# An antibody Fv against a bacterial HxlR-type protein

Target, a bacterial HTH hxlR-type domain-containing protein: MNVSITENIGENSKTRSVRRRAGRTGCSVEATLSVIGGVWKPVLLFHLLGGRLRFNALCRLTPNATQRMITLQLRELEADGIVARTVYPEVPPRVEYELTPLGHSLKPVLLSMRSWGADFQASLDESRVAAQPCEGAEPA

Starting Fv: VH: QVQLVQSGAEVKKPGASVKVSCKAFGYTFNDYYIHWVRQAPGQGLEWVGWILPLLDTARYAQKFQGRVTMTRDTSISTAYMELSRLRSDDTAVYYCARDIDDNGYLAMGYWGQGTMVTVSS VL: DIQMTQSPSSVSASVGDRVTIACQASQSIGSYLNWYQQRPGKAPQLLIYKASSLQSGVPSRFSGSGSGTDFTLTINSLQPEDFATYYCQQVYSPPFTFGGGTKLEIK

Folding the sequences together gives this model.
């Protein structure tokens, strides 16, 4: 990260967040995607439905993502008011994330995505469904 | 017609544990948080915690952390709250509740009838 | 934790009166505020959510207003069934705390 980019990272995140929310032509689906439309954002949010999680736990739940990518997406979700970040002054410091009230209002959307995705996977290849991280809490 | 039916009243001694049940009817049990709220005699309402049955994960108010456990059995659509190391000030009516359907907004629109737990020395 | 302060703690009023109950949050909670009515010996019932949205089946004499830290429940033209205790609740951040309640009694 060069010095010039470091000075603008907060502005770039804010500018990207504002553009994502404000640049819509009135389509509400586009508005939703502007908030949760990252590669990992819906997966992170799904797991946070269960409660407050440590950063390292979120990384383990998304093993195909780099820590840098997860950090970026959590910062975008925080900037959009969807998650809250708490730092506990331990040695080493513990960082935890949880959903805000606005984040909790995404529950029906996230559950619908999961339901549709499960049906879709079953229609394509039954052998692939059992390995999905989001299925770890599927009811019996 | 959403309905929550709770287990009957309990009388316990200090130091014991109590487990209250809340059986859900008329909706997809796994998809909704179940809140637990208590009310001591003549007192106000106090949020104890909640569980999302789908993930079998719960969150508790800090006051109860370490003494309360919220669980569920999805096969019978039933949520449970267990409170351990009971004290006389745990005497209260314990309610379970589910949120309304309003785009994920959190508002307890459906309540169980309440379970009186009396802790007497 | 977000503290919710209700005032008054009790109020005496007559059938037909207008009553206003205040609820104050210790920090901004936007519009993430609910109101509940509890009649003696009964479970609470949701009255208003999102600060001002009337729950299905609730009479139009009830209204809610406010945002941020200051909220108001107004009951126009009190009826005999309105004599109960009223609680506000924030749903902005867990724990989802309630106000201390306002007992509305017949004068």
């Amino acid at each position: 990260m060069n010095v010039s980019i470091t000075e603008n990272i907060g502005e770039n995140s804010k500018t990207r967040s504002v553009r994502r929310r404000a640049g819509r032509t009135g389509c509400s689906v586009e508005a939703t995607l502007s908030v949760i439309g990252g590669v990992w954002k819906p997966v992170l949010l799904f797991h946070l439905l269960g409660g407050r999680l440590r950063f390292n736990a979120l990384c383990r739940l998304t093993p195909n993502a780099t820590q840098r990518m997860i950090t970026l997406q959590l910062r975008e979700l925080e900037a959009d008011g969807i998650v809250a970040r708490t730092v506990y002054p331990e040695v080493p410091p513990r960082v935890e994330y949880e959903l805000t009230p606005l984040g909790h209002s995404l529950k029906p959307v996230l559950l619908s995505m999961r339901s549709w995705g499960a049906d879709f996977q079953a229609s394509l290849d039954e052998s692939r469904v059992a390995a999905q991280p989001c299925e770890g809490a599927e009811p019996a | 017609q959403v309905q929550l039916v709770q287990s009957g009243a309990e009388v316990k001694k200090p130091g014991a544990s109590v487990k209250v049940s809340c059986k859900a009817f008329g909706y997809t049990f796994n998809d909704y948080y179940i809140h637990w709220v208590r009310q001591a005699p003549g007192q106000g309402l106090e949020w104890v915690g909640w569980i999302l049955p789908l993930l079998d994960t719960a969150r508790y108010a800090q006051k109860f952390q370490g003494r309360v456990t919220m669980t569920r059995d999805t096969s019978i659509s039933t949520a449970y709250m267990e409170l351990s190391r009971l004290r006389s000030d745990d005497t209260a009516v314990y309610y379970c509740a589910r949120d309304i359907d309003d785009n994920g907004y959190l508002a307890m629109g459906y309540w169980g009838q309440g379970t009186m737990v009396t802790v007497s020395s | 934790d977000i503290q919710m302060t209700q005032s008054p703690s009790s109020v005496s009023a007559s059938v037909g009166d207008r009553v206003t109950i205040a609820c104050q949050a210790s920090q901004s909670i936007g519009s993430y505020l609910n109101w509940y009515q509890q009649r003696p010996g009964k479970a609470p019932q949701l009255l208003i959510y999102k600060a001002s949205s009337l729950q299905s089946g609730v009479p139009s004499r009830f209204s809610g207003s406010g945002s941020g830290t200051d909220f108001t429940l107004t009951i126009n033209s009190l009826q005999p069934e309105d004599f109960a205790t009223y609680y506000c609740q924030q749903v902005y951040s867990p724990p989802f705390t309630f106000g201390g309640g306002t007992k509305l009694e017949i004068k």

The site is mostly helical. Target F46, L49 and G50 form one part, P101, H104, K107, P108, L111 and R114 another, with loop residue R52 and strand residue E98 alongside. Binder residues carry the prefix VH or VL, and unprefixed residues are the target's. Numbering is sequential along each chain.

Computation, rather than measurement, supplies every structure and every judgment about binding. Each candidate is made from the template, the best design so far, and compared with it.

## 1. VH N103S

VH N103, in CDR-H3, grazes target S105 and P108. Carrying VH N103S, the Fv is probably a much weaker binder than the template. The candidate cannot be placed reliably, and the asparagine's slight contacts do not explain so large a loss.

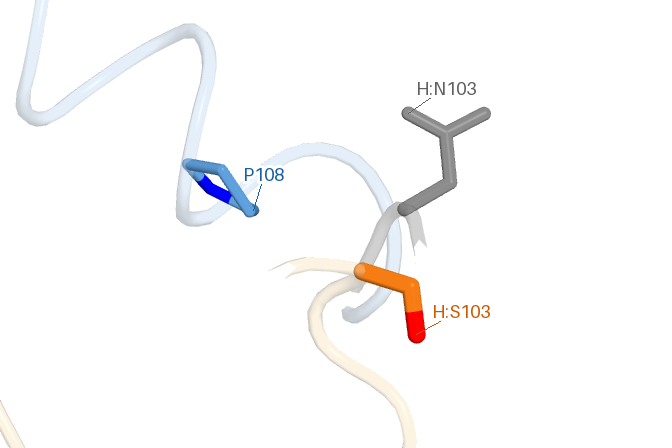
VH N103S beside target P108, with the old side chain gray, the new one orange and the target blue. Here and below, any dashes link polar atoms that lie close in one sampled model; the text goes by what most predictions agree on, which may be fewer bonds.

## 2. VH G104V + VL Y32L

VH G104 brushes target H104, S105 and P108, while VL Y32 rests on P101. In this model, the pair appears to leave the Fv far worse at binding. No dependable complex emerges. Branched valine may crowd the helix, or leucine may replace the ring poorly.

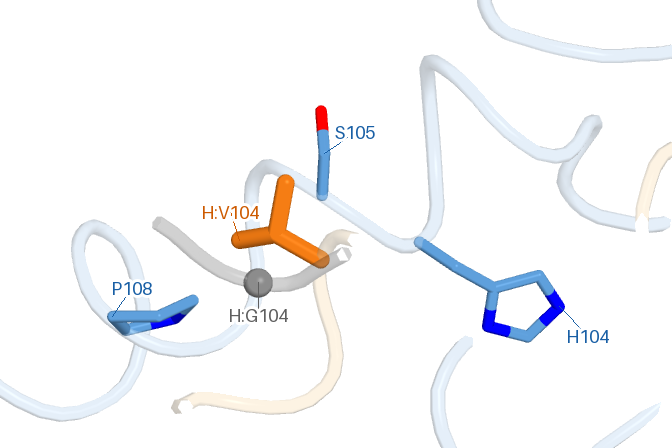
VH G104V, superimposed on the template's pose, with target H104, S105 and P108.

## 3. VH L52F + VH T57S

In CDR-H2, VH L52 lies against target L49, and VH T57 contacts G50 and hydrogen-bonds to its backbone. The predicted verdict on these substitutions is strongly favorable, and the candidate becomes the template.

VH F52 reaches G50 and K107 as well as L49, and VH Y33 gains packing against H104. VH S57 still touches G50 but lacks the hydrogen bond. The broader aromatic surface plausibly drives the gain, although neither substitution is tested alone.

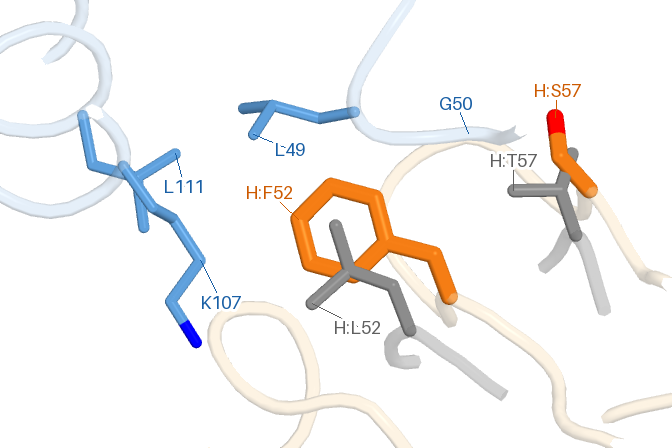
VH L52F + VH T57S with target L49, G50, K107 and L111.

## 4. VH N103S + VL Y32L

VH N103 now skims target H104, S105 and P108, and VL Y32 covers P101. Carrying both substitutions, the Fv probably binds much more weakly. VH S103 still grazes S105 and P108, and VL L32 keeps P101, but VH Y33 loses its packing against H104. These modest shifts leave the size of the loss unexplained.

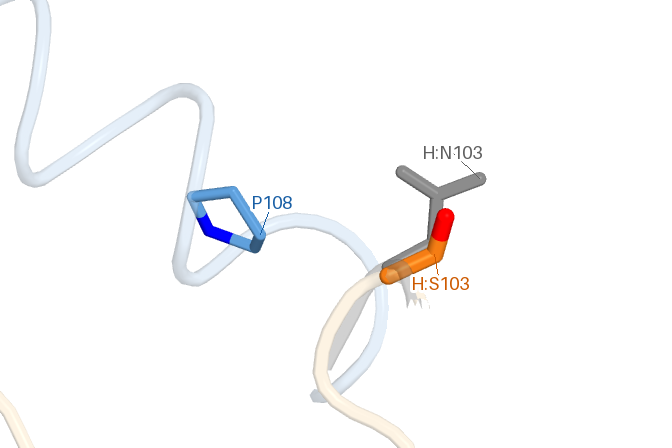
VH N103S near target P108.

## 5. VH G104L + VL P94Y

VH G104 lies lightly against target H104, S105 and P108, and VL P94 just reaches E98. In this model, the pair appears to worsen binding.

VH L104 presses on S105, while VL Y94 makes only glancing contacts. VH Y33, VH W50 and VH L106 all lose packing against H104, despite gains at G50 and K107. Bulk in place of glycine may push these neighbors off the histidine.

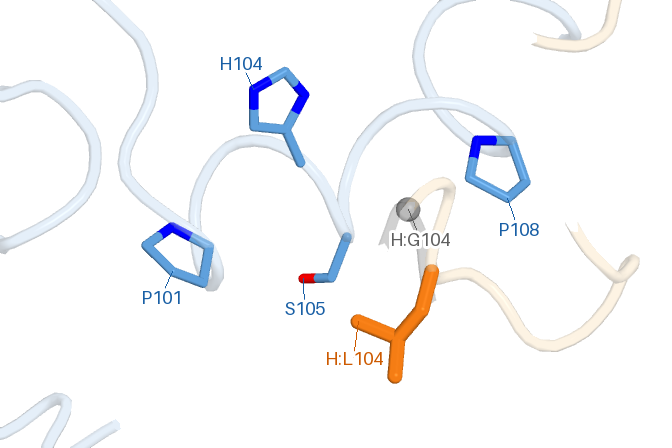
VH G104L with target P101, H104, S105 and P108.

## 6. VH A58V + VL Y92I

VH A58 has marginal contact with target G50, and VL Y92 sits against P101. The computed verdict is neutral, so the template stays. Both replacements keep those contacts, and VL P94 settles against E98. An aliphatic side chain apparently serves about as well as a ring at VL 92.

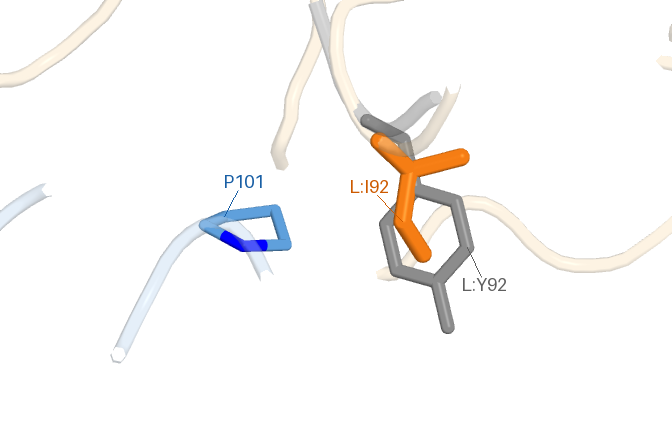
VL Y92I beside target P101.

## 7. VH W50Q + VH L55M

VH W50 leans on target H104, while VH L55 spans F46, H47, L49 and G50. With glutamine and methionine in their places, the Fv is probably a far weaker binder. Its pose is uncertain. Losing the broad indole, or exchanging leucine for a more flexible chain, could loosen the CDR-H2 fit.

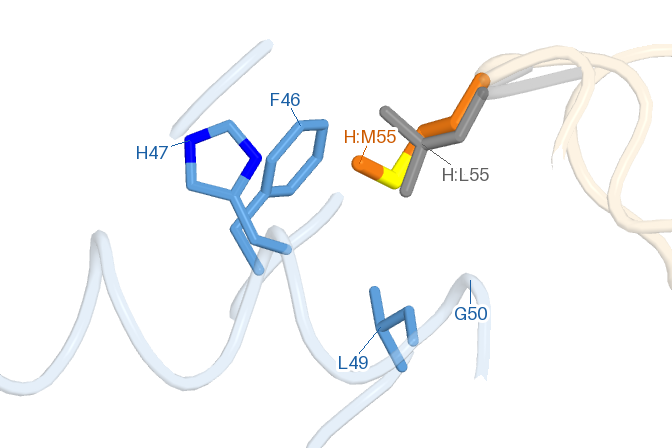
VH L55M with target F46, H47, L49 and G50.

## 8. VH F52P + VL V91L

VH F52 contacts target L49, G50 and K107, whereas VL V91 only brushes P101. In this model, the pair appears to leave binding much worse. No reliable contacts can be assigned. Proline removes the aromatic surface and constrains the backbone, making it the likelier cause, though VL V91L may contribute.

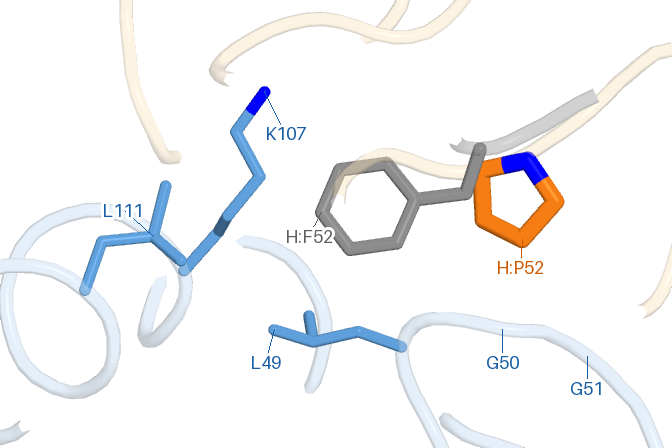
VH F52P, superimposed on the template's pose, with target L49, G50, G51, K107 and L111.

## 9. VH F52W

Tryptophan replaces the phenyl ring that bridges target L49, G50 and K107. The predicted verdict is strongly unfavorable. VH W52 gains F46 and L111 but gives up K107, and VH L55 loses L49. The larger ring seems to sit differently and displace its neighbor, so wider reach need not mean better fit.

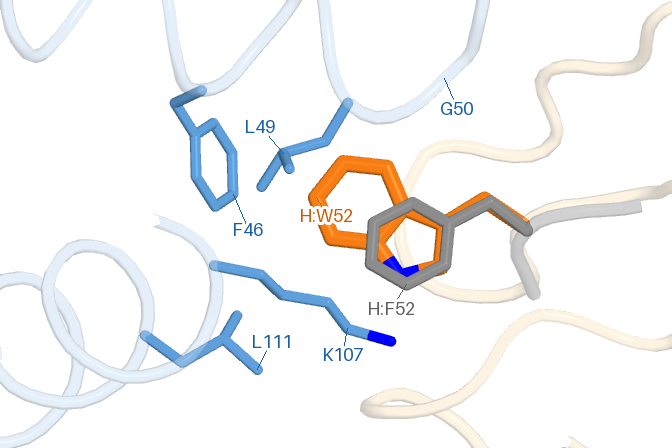
VH F52W with target F46, L49, G50, K107 and L111.

## 10. VH D31Y

VH D31, in CDR-H1, touches target L111 and hydrogen-bonds to K107 through its own backbone. Carrying VH D31Y, the Fv probably binds much like the template, which is retained. Both contacts persist, and VL P94 gains packing against E98. A bond made by the main chain can survive a side-chain swap, which may explain the tolerance.

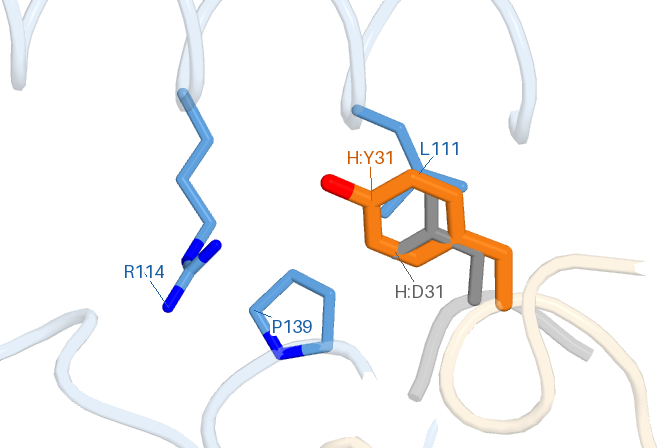
VH D31Y with target L111, R114 and P139.

## 11. VH R59H + VH G104Y

VH R59 forms a salt bridge with target E98 but lies near the like-charged R52. VH G104 grazes H104, S105 and P108. In this model, the substitutions appear to weaken binding.

VH H59 loses the bridge and scarcely reaches R52. VH Y104 meets P108, and VH Y33 shifts its packing from H104 to K107. Either the lost charge pair or the added bulk could be responsible.

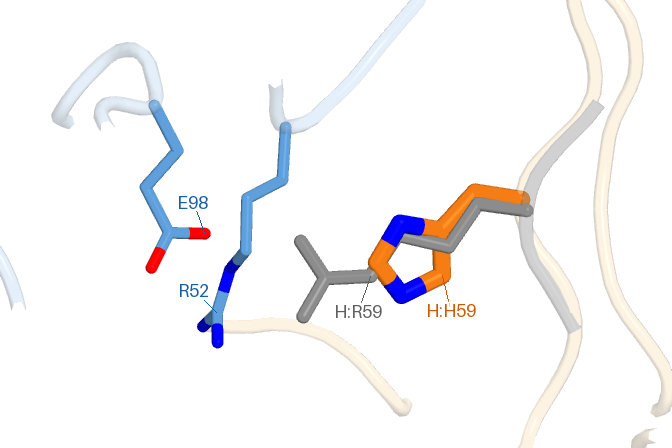
VH R59H with target R52 and E98.

## 12. VH L54I + VH R59W

VH L54 rests against target F46 and R114, and VH R59 pairs with E98. The computed verdict is neutral, and the template stands.

VH I54 keeps both partners. VH W59 trades the salt bridge for packing against G51 and R52, while VH Y33 loses its H104 packing. New surface contact and relief from charge repulsion may offset these losses.

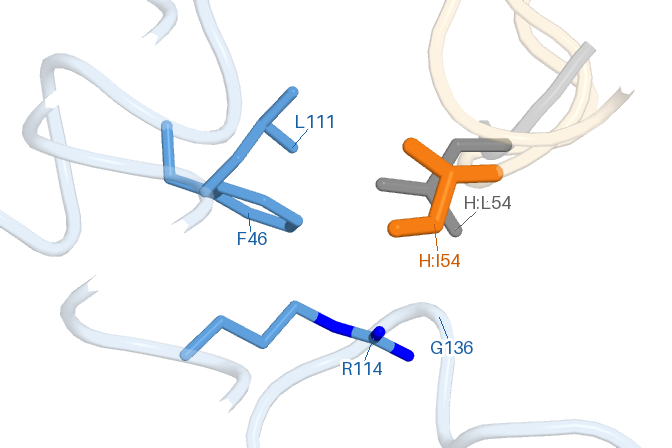
VH L54I with target F46, L111, R114 and G136.

## 13. VH L106F

VH L106, in CDR-H3, lies against target H104. Carrying VH L106F, the Fv is probably a stronger binder, and it becomes the template.

VH F106 keeps H104, while VH Y33 and VH W50 stop packing there and VH D31 leaves L111. VH Y33 gains K107, and both VH W50 and VH S57 hydrogen-bond to the G50 backbone. A flat ring may suit the histidine better and let its neighbors resettle.

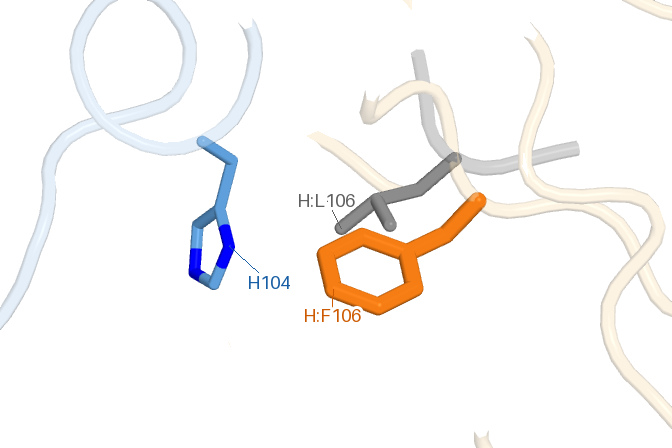
VH L106F beside target H104.

## 14. VH S57A + VH N103S

VH S57 touches and hydrogen-bonds to target G50, and VH N103 now rests on P108. In this model, the pair appears to improve binding, and both substitutions are kept.

VH A57 retains G50 without the bond, VH S103 only skims H104, S105 and P108, and VH D101 loses its packing and salt bridge with K107. These contacts do not explain the gain. Given candidates 1 and 4, either the effect of VH N103S depends on its surroundings or the alanine outweighs it.

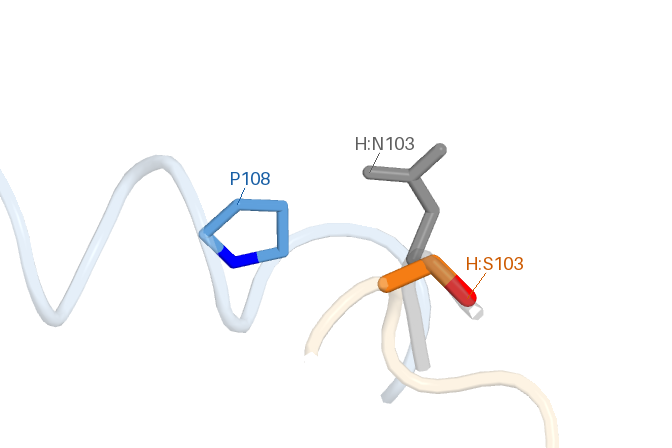
VH N103S next to target P108.

## The resulting interface

Candidate 14 is the best overall and is predicted to bind far better than the starting Fv. It carries VH L52F + VH T57A + VH N103S + VH L106F.

Final Fv: VH: QVQLVQSGAEVKKPGASVKVSCKAFGYTFNDYYIHWVRQAPGQGLEWVGWIFPLLDAARYAQKFQGRVTMTRDTSISTAYMELSRLRSDDTAVYYCARDIDDSGYFAMGYWGQGTMVTVSS VL: DIQMTQSPSSVSASVGDRVTIACQASQSIGSYLNWYQQRPGKAPQLLIYKASSLQSGVPSRFSGSGSGTDFTLTINSLQPEDFATYYCQQVYSPPFTFGGGTKLEIK

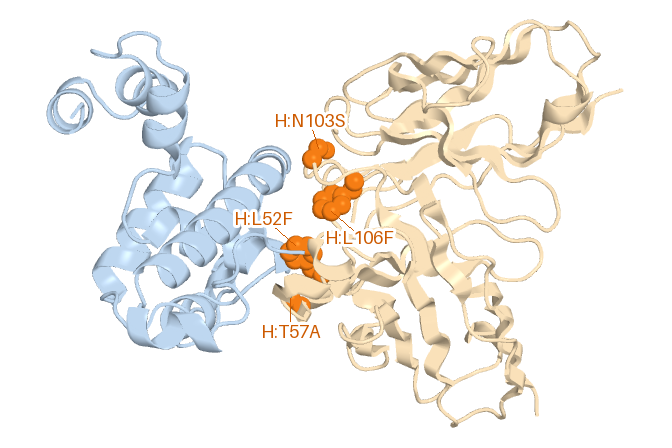
The final complex, with the target pale blue, the Fv pale orange and side chains that differ from the start as orange spheres.

The predictions favor a closely fitted, largely hydrophobic CDR-H2 over target F46 to G50. This means phenylalanine at VH 52, leucine or isoleucine at VH 54, a small residue at VH 57, and probably keeping VH W50 and VH L55. Target H104 prefers phenylalanine to leucine at VH 106. VH Y33 hydrogen-bonds to the L49 backbone, while VL Y32 and VL Y92 cover P101.

There is latitude at VH 31, VH 58 and VL 92, and VH 59 accepts arginine or tryptophan. The predictions disfavor tryptophan at VH 52. On the evidence of paired substitutions only, they also argue against proline there, leucine at VL 32, and bulky replacements for VH G104.